Side-chain edits in an antibody Fv designed against a Bacteroides fragilis Arm DNA-binding domain-containing protein

The target sequence was: MANLFITIVPTKKMLNGKHKVRIAVSHNLATRYIPTNIIIDAENEFKNGKVVKRPDKDILNARLKKIYDMYYERCMKIEYANTLTCTQLIKYCIFAESR

The starting Fv sequence was: VH: QVQLQESGPGLVKPSETLSLTCTVSGGSILSYDVSWGWIRQPPGKGLEWIGSIDDFGTAYYNPSLKSRVTISVDTSKNQFSLKMNSMTAADTAVYYCARMQFLFVFGDEIESFFAFAYWGQGTLVTVSS VL: QSALTQPPSVSGAPGQRVAISCTGSSANIGAGGHVHWYQQLPRTAPKLLIYGTSNRPSGVPDRFSGSQSGTSASLVITGLQPEDEADYFCQSSDDYGRYSVFGTGTKVTVL

Predicted complex (target, then binder):
């Protein structure tokens, strides 16, 4: 089954030097990253799956948890997920209707 | 599918407050990863973003209008609203509500963009004495 | 906070190519902001035409294309059709949706 976690990809820095927080999805020996609109100023503002070292970290982490839970729920509802590539699984989770 | 409809007065007196409401149907005002925006267009002129409110209830405003604009959500009615104080003739425009949402591109990397994908039909507001 | 600059009008005969420029600054397009384009047919609401510089939503013909470089963006219409006669607006926004600025608009006339 798919494994999901919150991360940054340090080698995928934005042009202004900032980092977009992403939901990593690992499925069938592949990992792809779903971008979020949560952006941090530096790599050291992210540790162990959480935003750290900024005044608004609790708000950002709450938003990230909501996004993570949404994707997790959608991914876990997929029948015959083992027949899908990682990309196909992600497309299903992105385009699934929200409750 | 999501549909948006503006409602409110078509005529406002100078110095008074405009109050508009956008009713959302075919979807929830509480949808994840969306923003609900107001955009206006003076007759024969371009579009001006007024402000938006995100799915966490945080509002963002055009700095040039911020001092007189308030955007809010009424979840029980599946609506969001615009209040604009101190109206003048320069505020005569068609007012649109719209929904921003993520649009994804699947290449070597997954990319996302946040754009106004759904628009109301617009409502003309005239400011006249 | 200034609007993005577009030519007021462009024109072409059916089948021709027209291009619409959208000029911003280092504060918007040049700061890594992506450009979106909207088509507004007469007496209708704007409709999303191009997003993220060059991507077409479902239902938008491939004769519409977009590009972006430096502080400017461009929308190109090839094979111009009578139904393309409309106003076209560019938009720059951040990835958060916290800020948005529209272009001044361009009227496309089909001769």
């Amino acid at each position: 089954m798919a494994n999901l976690f919150i991360t940054i990809v340090p080698t995928k820095k934005m042009l202004n030097g900032k980092h977009k927080v992403r939901i990593a999805v690992s499925h069938n020996l592949a990992t792809r990253y779903i971008p979020t609109n949560i952006i941090i100023d530096a790599e050291n503002e992210f540790k162990n799956g959480k935003v750290v070292k900024r005044p608004d970290k609790d708000i950002l982490n709450a938003r990230l948890k909501k996004i993570y839970d949404m994707y997790y729920e959608r991914c876990m509802k997929i029948e015959y997920a083992n027949t899908l590539t990682c990309t196909q699984l992600i497309k299903y989770c992105i385009f699934a209707e929200s409750r | 599918q999501v549909q948006l409809q503006e409602s409110g007065p078509g005529l406002v007196k100078p110095s008074e407050t405009l109050s508009l409401t956008c009713t959302v149907s075919g979807g929830s005002i509480l949808s994840y990863d969306v923003s609900w925006g107001w955009i206006r267009q003076p007759p024969g002129k371009g579009l001006e973003w007024i402000g938006s409110i995100d799915d966490f209830g945080t509002a963002y405003y055009n700095p040039s209008l911020k001092s007189r604009v308030t955007i809010s959500v009424d979840t029980s009615k599946n609506q969001f609203s615009l209040k604009m104080n101190s109206m003048t003739a320069a505020d005569t425009a068609v007012y649109y509500c719209a929904r921003m949402q993520f649009l994804f591109v699947f290449g070597d990397e997954i990319e996302s963009f946040f754009a106004f994908a759904y628009w109301g039909q617009g409502t003309l507001v005239t400011v006249s004495s | 906070q200034s609007a993005l600059t577009q030519p007021p009008s462009v024109s072409g005969a059916p089948g021709q190519r027209v291009a619409i420029s959208c000029t911003g600054s280092s504060a918007n397009i040049g700061a890594g902001g992506h450009v979106h384009w909207y088509q507004q047919l007469p007496r209708t609401a704007p409709k999303l035409l191009i997003y993220g510089t060059s991507n077409r939503p479902s239902g938008v013909p491939d004769r519409f294309s977009g590009s972006q470089s430096g502080t400017s963006a461009s929308l190109v219409i090839t094979g111009l059709q009578p139904e393309d006669e409309a106003d076209y607006f560019c938009q720059s926004s951040d990835d958060y949706g916290r800020y948005s600025v529209f272009g001044t608009g361009t009227k496309v006339t089909v001769l």

The site on this Arm DNA-binding domain-containing protein combined nonpolar and basic surfaces. In the starting model, the third heavy-chain loop (CDR-H3) lay across target strand residues Arg32, Ile34 and Pro35 and helical residues Ile90, Lys91, Ile94 and Phe95. The other heavy-chain loops met target Arg63, Lys66 and Met70, while the light chain reached target Lys20 and Asn37 to Ile39.

All structures and binding effects were computed rather than measured, and may be mistaken. Residues were numbered sequentially along each chain, not by an antibody scheme. Each step was made on, and compared with, the best design so far, termed the parent sequence.

Step 1. The edits were heavy-chain Phe104→Gln and Ser112→Pro, both in CDR-H3. Phe104 had packed against target Ile34 and Ile94, whereas Ser112 had only grazed target Lys20 and Pro35. The variant showed a large loss in predicted affinity and was discarded. It could not be placed reliably on the target. A polar amide probably suited the isoleucines poorly, and proline may have distorted the loop, but the two effects could not be separated.

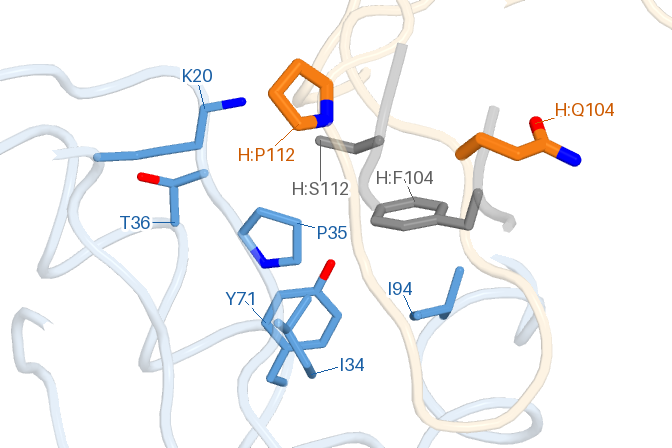
Heavy-chain Phe104→Gln and Ser112→Pro overlaid on the parent pose near target Lys20, Ile34, Pro35 and Ile94, with old side chains gray, new ones orange and target residues blue. Dashes in these pictures mark polar contacts in a single prediction; the text goes by what most predictions agree on, which may be fewer bonds.

Step 2. Heavy-chain Ser31→Arg replaced a residue without stable target contact, and light-chain Tyr96→Arg replaced one resting on target Asn37, Ile38 and Ile39. The change seemed to help predicted binding, and the variant became the parent sequence. Arg31 formed a salt bridge with target Glu97. Arg96 still touched target Ile39, although it brought a positive charge near target Arg54, and light-chain Asp95 gained a hydrogen bond to target Asn16 and a salt bridge to Lys18. The new charge pairs plausibly outweighed any repulsion.

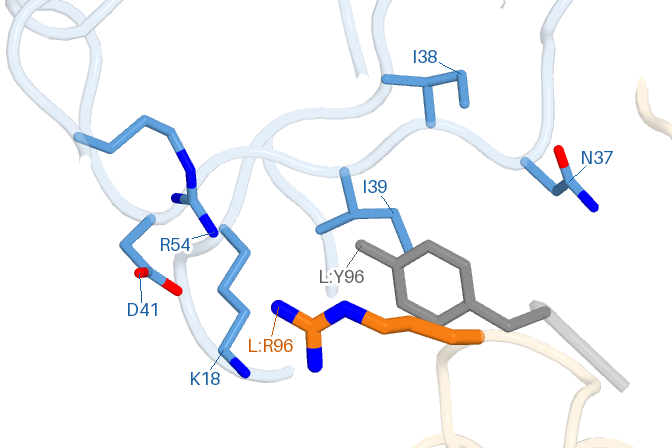
Light-chain Tyr96→Arg with target Lys18, Asn37, Ile38, Ile39, Asp41 and Arg54.

Step 3. Heavy-chain Phe104→Tyr added a hydroxyl to the ring lying on target Ile34 and Ile94, while heavy-chain Glu109→Ile removed a salt-bridge partner of target Lys12. Against the parent sequence, predicted affinity was similar, and the edits were not kept. The pose shifted: Tyr104 made no lasting contact, and Ile109 packed on target Val9, Lys12 and Tyr33. Bonds to target Arg63 were lost, while the first heavy-chain loop gained contacts with target Arg74, Phe95 and Ser98, which perhaps compensated.

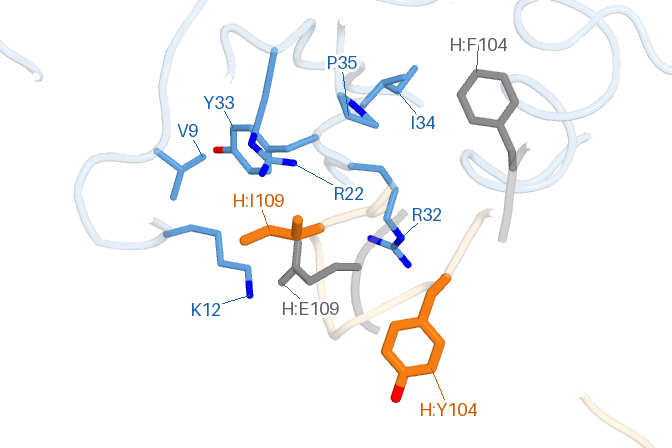
Heavy-chain Glu109→Ile and Phe104→Tyr with target Val9, Lys12, Tyr33, Ile34 and Pro35.

Step 4. Heavy-chain Tyr32→Phe and Phe56→Met altered rings that had packed on target Lys66 and Met70, and on target Arg63 and Lys66, respectively. The effect on modelled binding was neutral, so the parent sequence stood. Phe32 retained only target Lys66, and Met56 only Arg63. Heavy-chain Asp54 and Thr58 released that arginine, but heavy-chain Asp33 and Asp55 formed salt bridges to it, suggesting that neighbouring acids could substitute for one another.

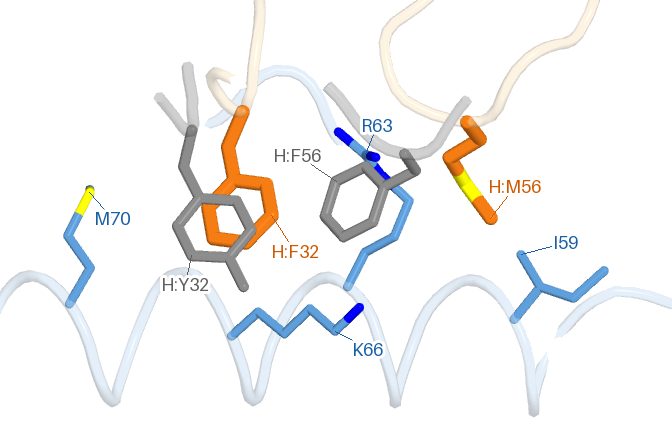
Heavy-chain Tyr32→Phe and Phe56→Met with target Ile59, Arg63, Lys66 and Met70.

Step 5. The edits were heavy-chain Asp33→Tyr, at the margin of target Met70, and heavy-chain Ile110→Pro, where isoleucine had lain against target Arg32, Pro35 and Ile90. Predicted affinity turned out lower, and both were dropped. Tyr33 packed on target Thr36, Asn37, Ile67 and Tyr71, hydrogen-bonding to the last. Pro110, however, touched only target Tyr33 and Pro35, and heavy-chain Phe104 left target Ile34. Disturbed CDR-H3 packing may have cost more than the new tyrosine supplied.

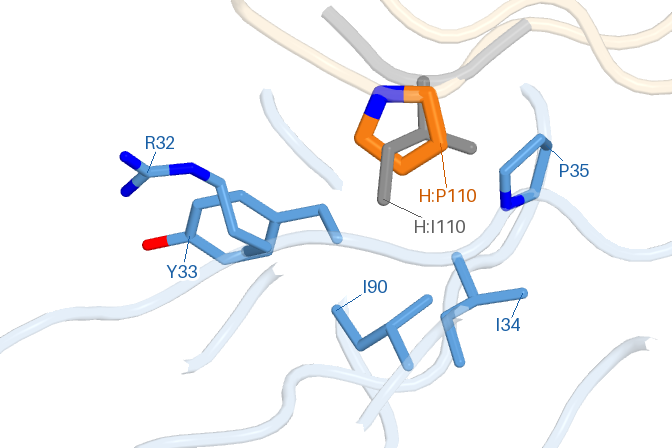
Heavy-chain Ile110→Pro with target Arg32, Tyr33, Ile34, Pro35 and Ile90.

Step 6. Heavy-chain Tyr32→Arg and Phe104→Lys replaced the rings on target Lys66 and Met70 and on target Ile34 and Ile94. This variant suffered a large loss in predicted affinity and was rejected. No dependable pose emerged. Either edit could have been responsible, since one put a positive charge where a target lysine had been contacted and the other put one on a nonpolar patch.

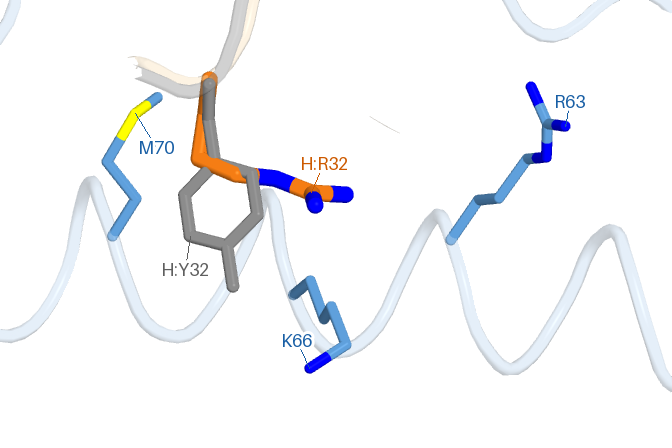
Heavy-chain Tyr32→Arg overlaid on the parent pose near target Arg63, Lys66 and Met70.

Step 7. Heavy-chain Asp54→Tyr removed a salt bridge to target Arg63, and light-chain Ala31→Trp enlarged a residue that had brushed target Asn16. The change seemed to hurt predicted binding severely and was not retained. The position of the Fv became uncertain. Because the same salt bridge had disappeared without net cost in steps 3 and 4, crowding by one or both rings was a likelier explanation than its loss alone.

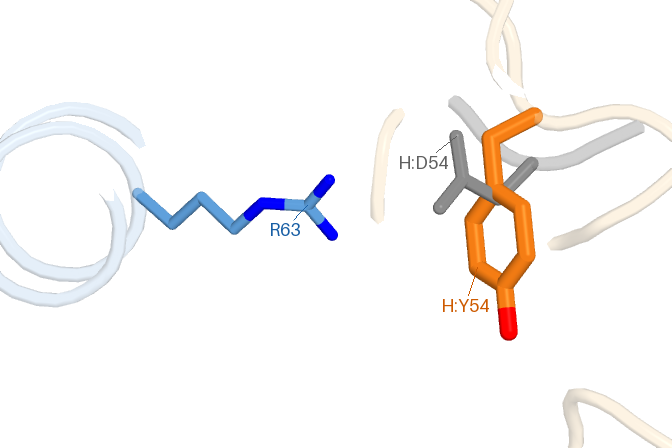
Heavy-chain Asp54→Tyr overlaid on the parent pose beside target Arg63.

Step 8. Heavy-chain Tyr32→Phe, at target Lys66 and Met70, was now combined with heavy-chain Glu111→Ser, which had only slight contact with target Pro35. Relative to the parent sequence, computed affinity was lower, and the variant was set aside. Both positions kept their contacts, so local packing did not explain the result. Farther away, light-chain Asp95 lost its bonds to target Asn16 and Lys18. Removing an acid may also have weakened attraction to this basic site.

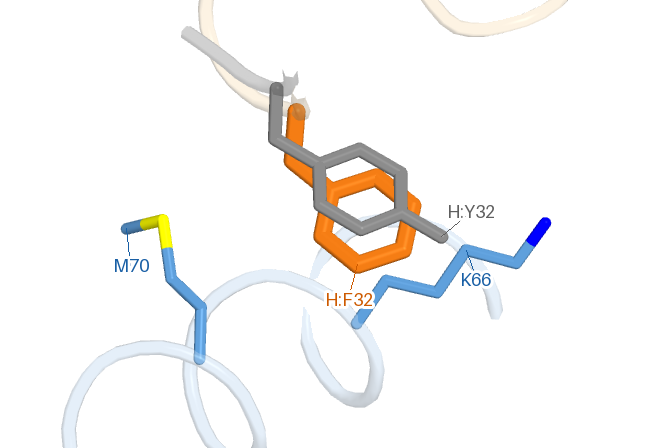
Heavy-chain Tyr32→Phe with target Lys66 and Met70.

Step 9. Heavy-chain Phe56→Tyr modified the ring on target Arg63 and Lys66, and heavy-chain Phe104→Pro replaced the one on target Ile34 and Ile94. The predicted effect on binding was negative, leaving the parent sequence in place. Tyr56 touched only target Arg63, which lost its bonds to heavy-chain Asp54 and Thr58. Pro104 contacted target Ile94 and Phe95 but not Ile34, and heavy-chain Phe106 lost Phe95. Proline probably bridged strand and helix less well, and a new salt bridge from heavy-chain Arg99 to target Glu97 did not rescue the variant.

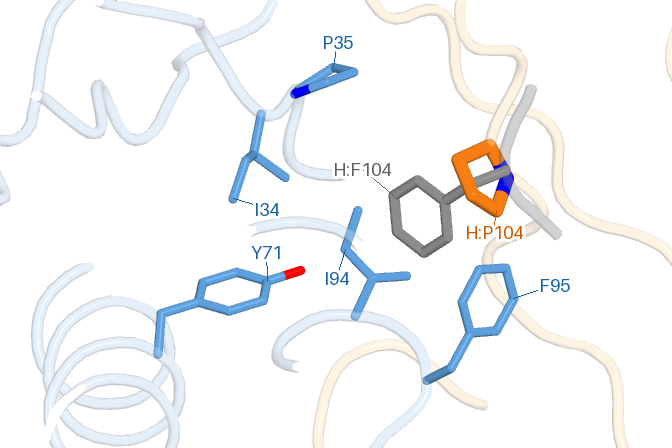
Heavy-chain Phe104→Pro with target Ile34, Pro35, Tyr71, Ile94 and Phe95.

Step 10. The edits were heavy-chain Arg31→Leu, at the salt bridge with target Glu97, and heavy-chain Ser112→Trp, where serine had rested on target Pro35. Modelled affinity came out lower, and neither was adopted. Trp112 spread over target Lys20 and Pro35 to Asn37, hydrogen-bonding to the Thr36 backbone, but Leu31 merely skimmed target Ser98. Heavy-chain Asp54 also lost target Arg63, while heavy-chain Glu111 paired with target Lys20. The missing Glu97 bridge was a plausible cause, although the bulk of tryptophan could have contributed.

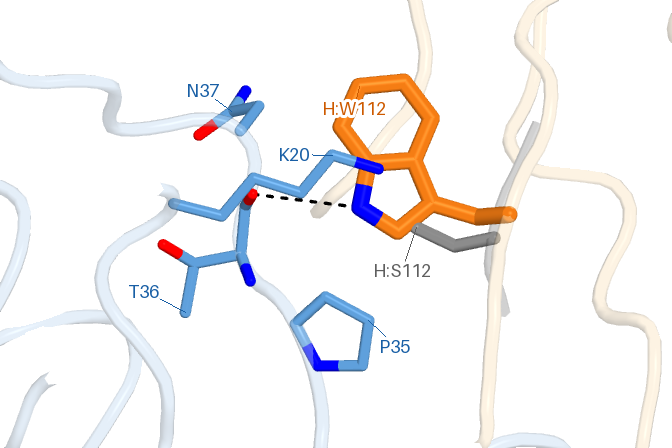
Heavy-chain Ser112→Trp with target Lys20, Pro35, Thr36 and Asn37.

Step 11. Heavy-chain Ile110→Tyr enlarged the residue on target Arg32, Pro35 and Ile90, and light-chain Gly32→Met added a side chain at the edge of target Leu15. The variant showed a steep loss in predicted affinity and was discarded. Tyr110 kept those contacts and hydrogen-bonded to target Thr87, while Met32 found no stable partner. However, the backbone of heavy-chain Gly107 and Asp108 no longer bonded to target Arg32, and heavy-chain Thr58 lost target Arg63. The larger ring may have displaced the tip of CDR-H3.

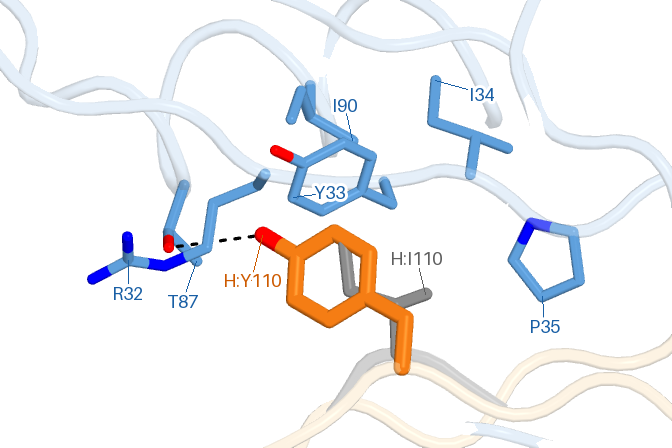
Heavy-chain Ile110→Tyr with target Arg32, Pro35, Thr87 and Ile90.

Step 12. Heavy-chain Phe56→Tyr, at target Arg63 and Lys66, was paired with heavy-chain Asp108→Asn, whose backbone had bonded to target Arg32. The change appeared to help predicted binding, giving a new parent sequence. Asn108 preserved the backbone bond, which evidently needed no charged side chain. Tyr56 packed on target Arg63 alone, and heavy-chain Asp54 and Thr58 lost their bonds to it. These contacts did not explain the gain. Since Tyr56 had also been present in step 9, the contrast pointed to a cost from Pro104, a benefit from Asn108, or both.

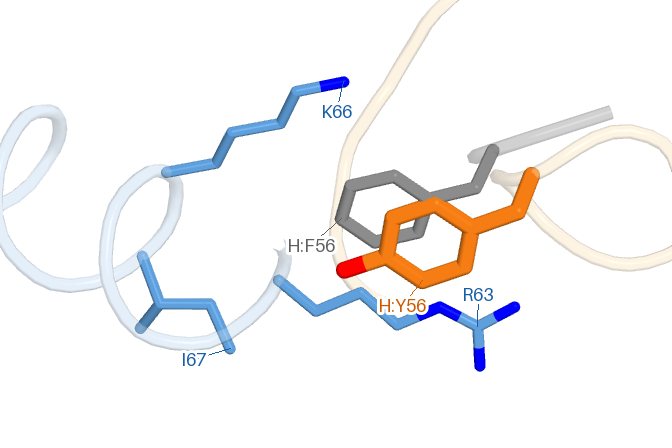
Heavy-chain Phe56→Tyr with target Arg63, Lys66 and Ile67.

Step 13. Heavy-chain Ser35→Tyr and Phe114→Tyr changed residues that had made no persistent target contact. Compared with the parent sequence, predicted affinity was higher, and both were carried forward. Tyr114 packed on target Asn37 and hydrogen-bonded to it, a natural pairing of hydroxyl and amide. Heavy-chain Tyr32 also reached Asn37, heavy-chain Phe102 gained target Pro35, and the backbone of heavy-chain Ile110 bonded to target Arg22. Tyr35 remained out of contact but might have helped position the loops, so neither edit could take sole credit.

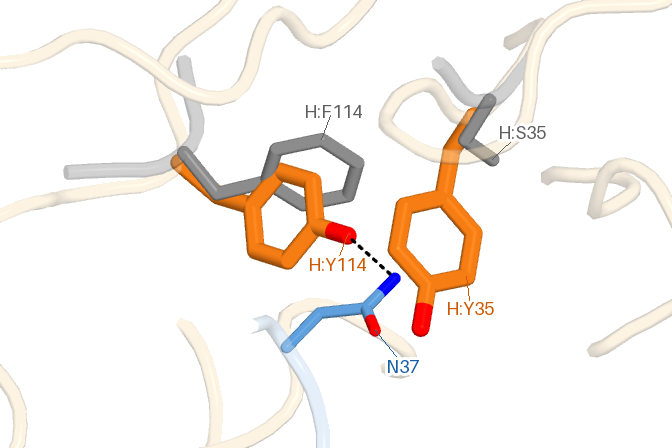
Heavy-chain Phe114→Tyr and Ser35→Tyr with target Asn37.

Step 14. Heavy-chain Phe106→Tyr modified the ring on target Lys91, Ile94 and Phe95, while light-chain Gly32→Gln lay at the fringe of target Leu15 and Asn16. The effect on computed binding was negative, and the edits were dropped. Tyr106 exchanged target Phe95 for Thr87, whereas Gln32 remained peripheral. The hydroxyl may have drawn the ring away from its aromatic partner, although replacing a flexible glycine could also have carried a cost.

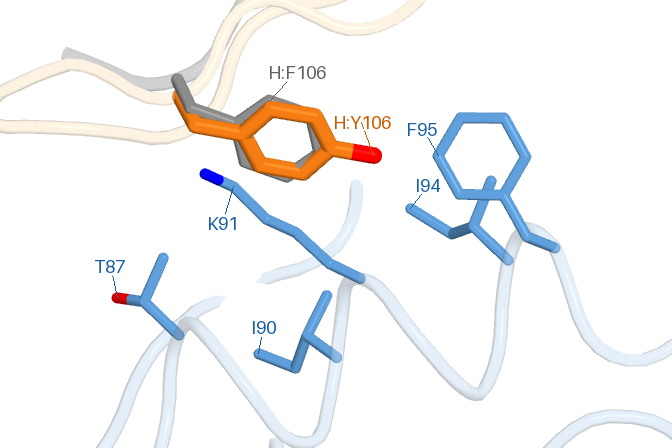
Heavy-chain Phe106→Tyr with target Thr87, Ile90, Lys91, Ile94 and Phe95.

Step 15. The edits were heavy-chain Gly107→Ala, whose backbone had bonded to target Arg32, and light-chain Asp95→Thr. The aspartate had hydrogen-bonded to target Asn16, formed a salt bridge with Lys18 and touched Ile39. Predicted affinity turned out much lower, and the variant was rejected. Ala107 retained its bond, but Thr95 contacted only target Met14. Loss of the carboxylate's interactions was the most visible explanation, with strain from alanine also possible.

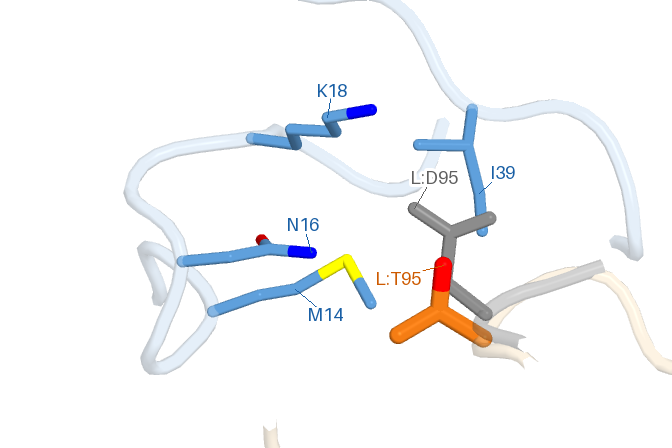
Light-chain Asp95→Thr with target Met14, Asn16, Lys18 and Ile39.

Step 16. Heavy-chain Ser112→Thr altered a residue bonded to target Lys20 through both backbone and side chain and packed on Pro35. Light-chain Asp95→Tyr replaced the acid at target Asn16, Lys18 and Ile39. The variant showed a loss in predicted affinity and was not kept. Thr112 retained only target Pro35, Tyr95 lay on target Met14 and Ile39, and the backbone of heavy-chain Ile110 lost target Arg22. As in step 15, nonpolar contact apparently failed to replace specific polar bonds.

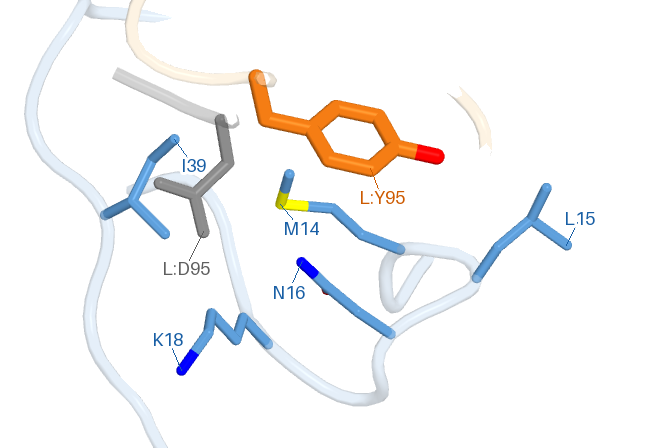
Light-chain Asp95→Tyr with target Met14, Leu15, Asn16, Lys18 and Ile39.

The best design was that of step 13, with a confidently modelled interface and far better predicted binding than the start. It carried heavy-chain Ser31→Arg, Ser35→Tyr, Phe56→Tyr, Asp108→Asn and Phe114→Tyr, together with light-chain Tyr96→Arg.

Its sequence was: VH: QVQLQESGPGLVKPSETLSLTCTVSGGSILRYDVYWGWIRQPPGKGLEWIGSIDDYGTAYYNPSLKSRVTISVDTSKNQFSLKMNSMTAADTAVYYCARMQFLFVFGNEIESFYAFAYWGQGTLVTVSS VL: QSALTQPPSVSGAPGQRVAISCTGSSANIGAGGHVHWYQQLPRTAPKLLIYGTSNRPSGVPDRFSGSQSGTSASLVITGLQPEDEADYFCQSSDDRGRYSVFGTGTKVTVL

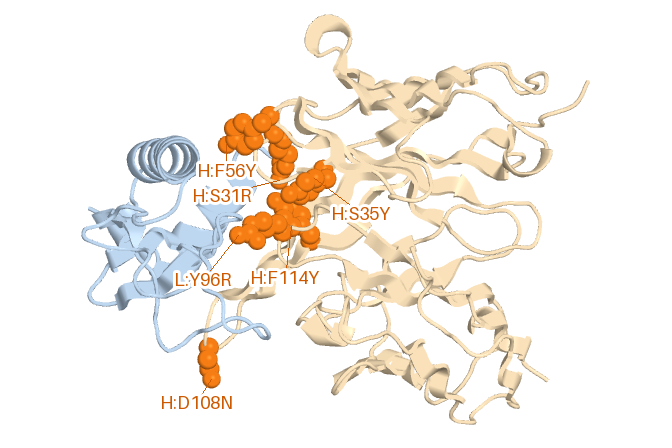
The final complex, with the target pale blue, the Fv pale orange and side chains differing from the start as orange spheres.

Taken together, the predictions favored a nonpolar CDR-H3 core: heavy-chain Phe104 against target Ile34 and Ile94, Phe106 against target Lys91, Ile94 and Phe95, and Ile110 against target Arg32, Pro35 and Ile90, with the backbone at heavy-chain positions 107 and 108 bonded to target Arg32. Around this core they favored matched polar groups, namely heavy-chain Arg31 for target Glu97, light-chain Asp95 for target Asn16 and Lys18, heavy-chain Ser112 for target Lys20, and heavy-chain Tyr114 for target Asn37. Polar bonds to target Arg63 appeared dispensable.

Because edits always came in pairs, these preferences remained inferences. The predictions argued against glutamine or lysine at heavy-chain position 104, proline at the CDR-H3 positions tried, bulk that displaced the loop tip, and trading the charge pairs at target Glu97 or Lys18 for nonpolar contact.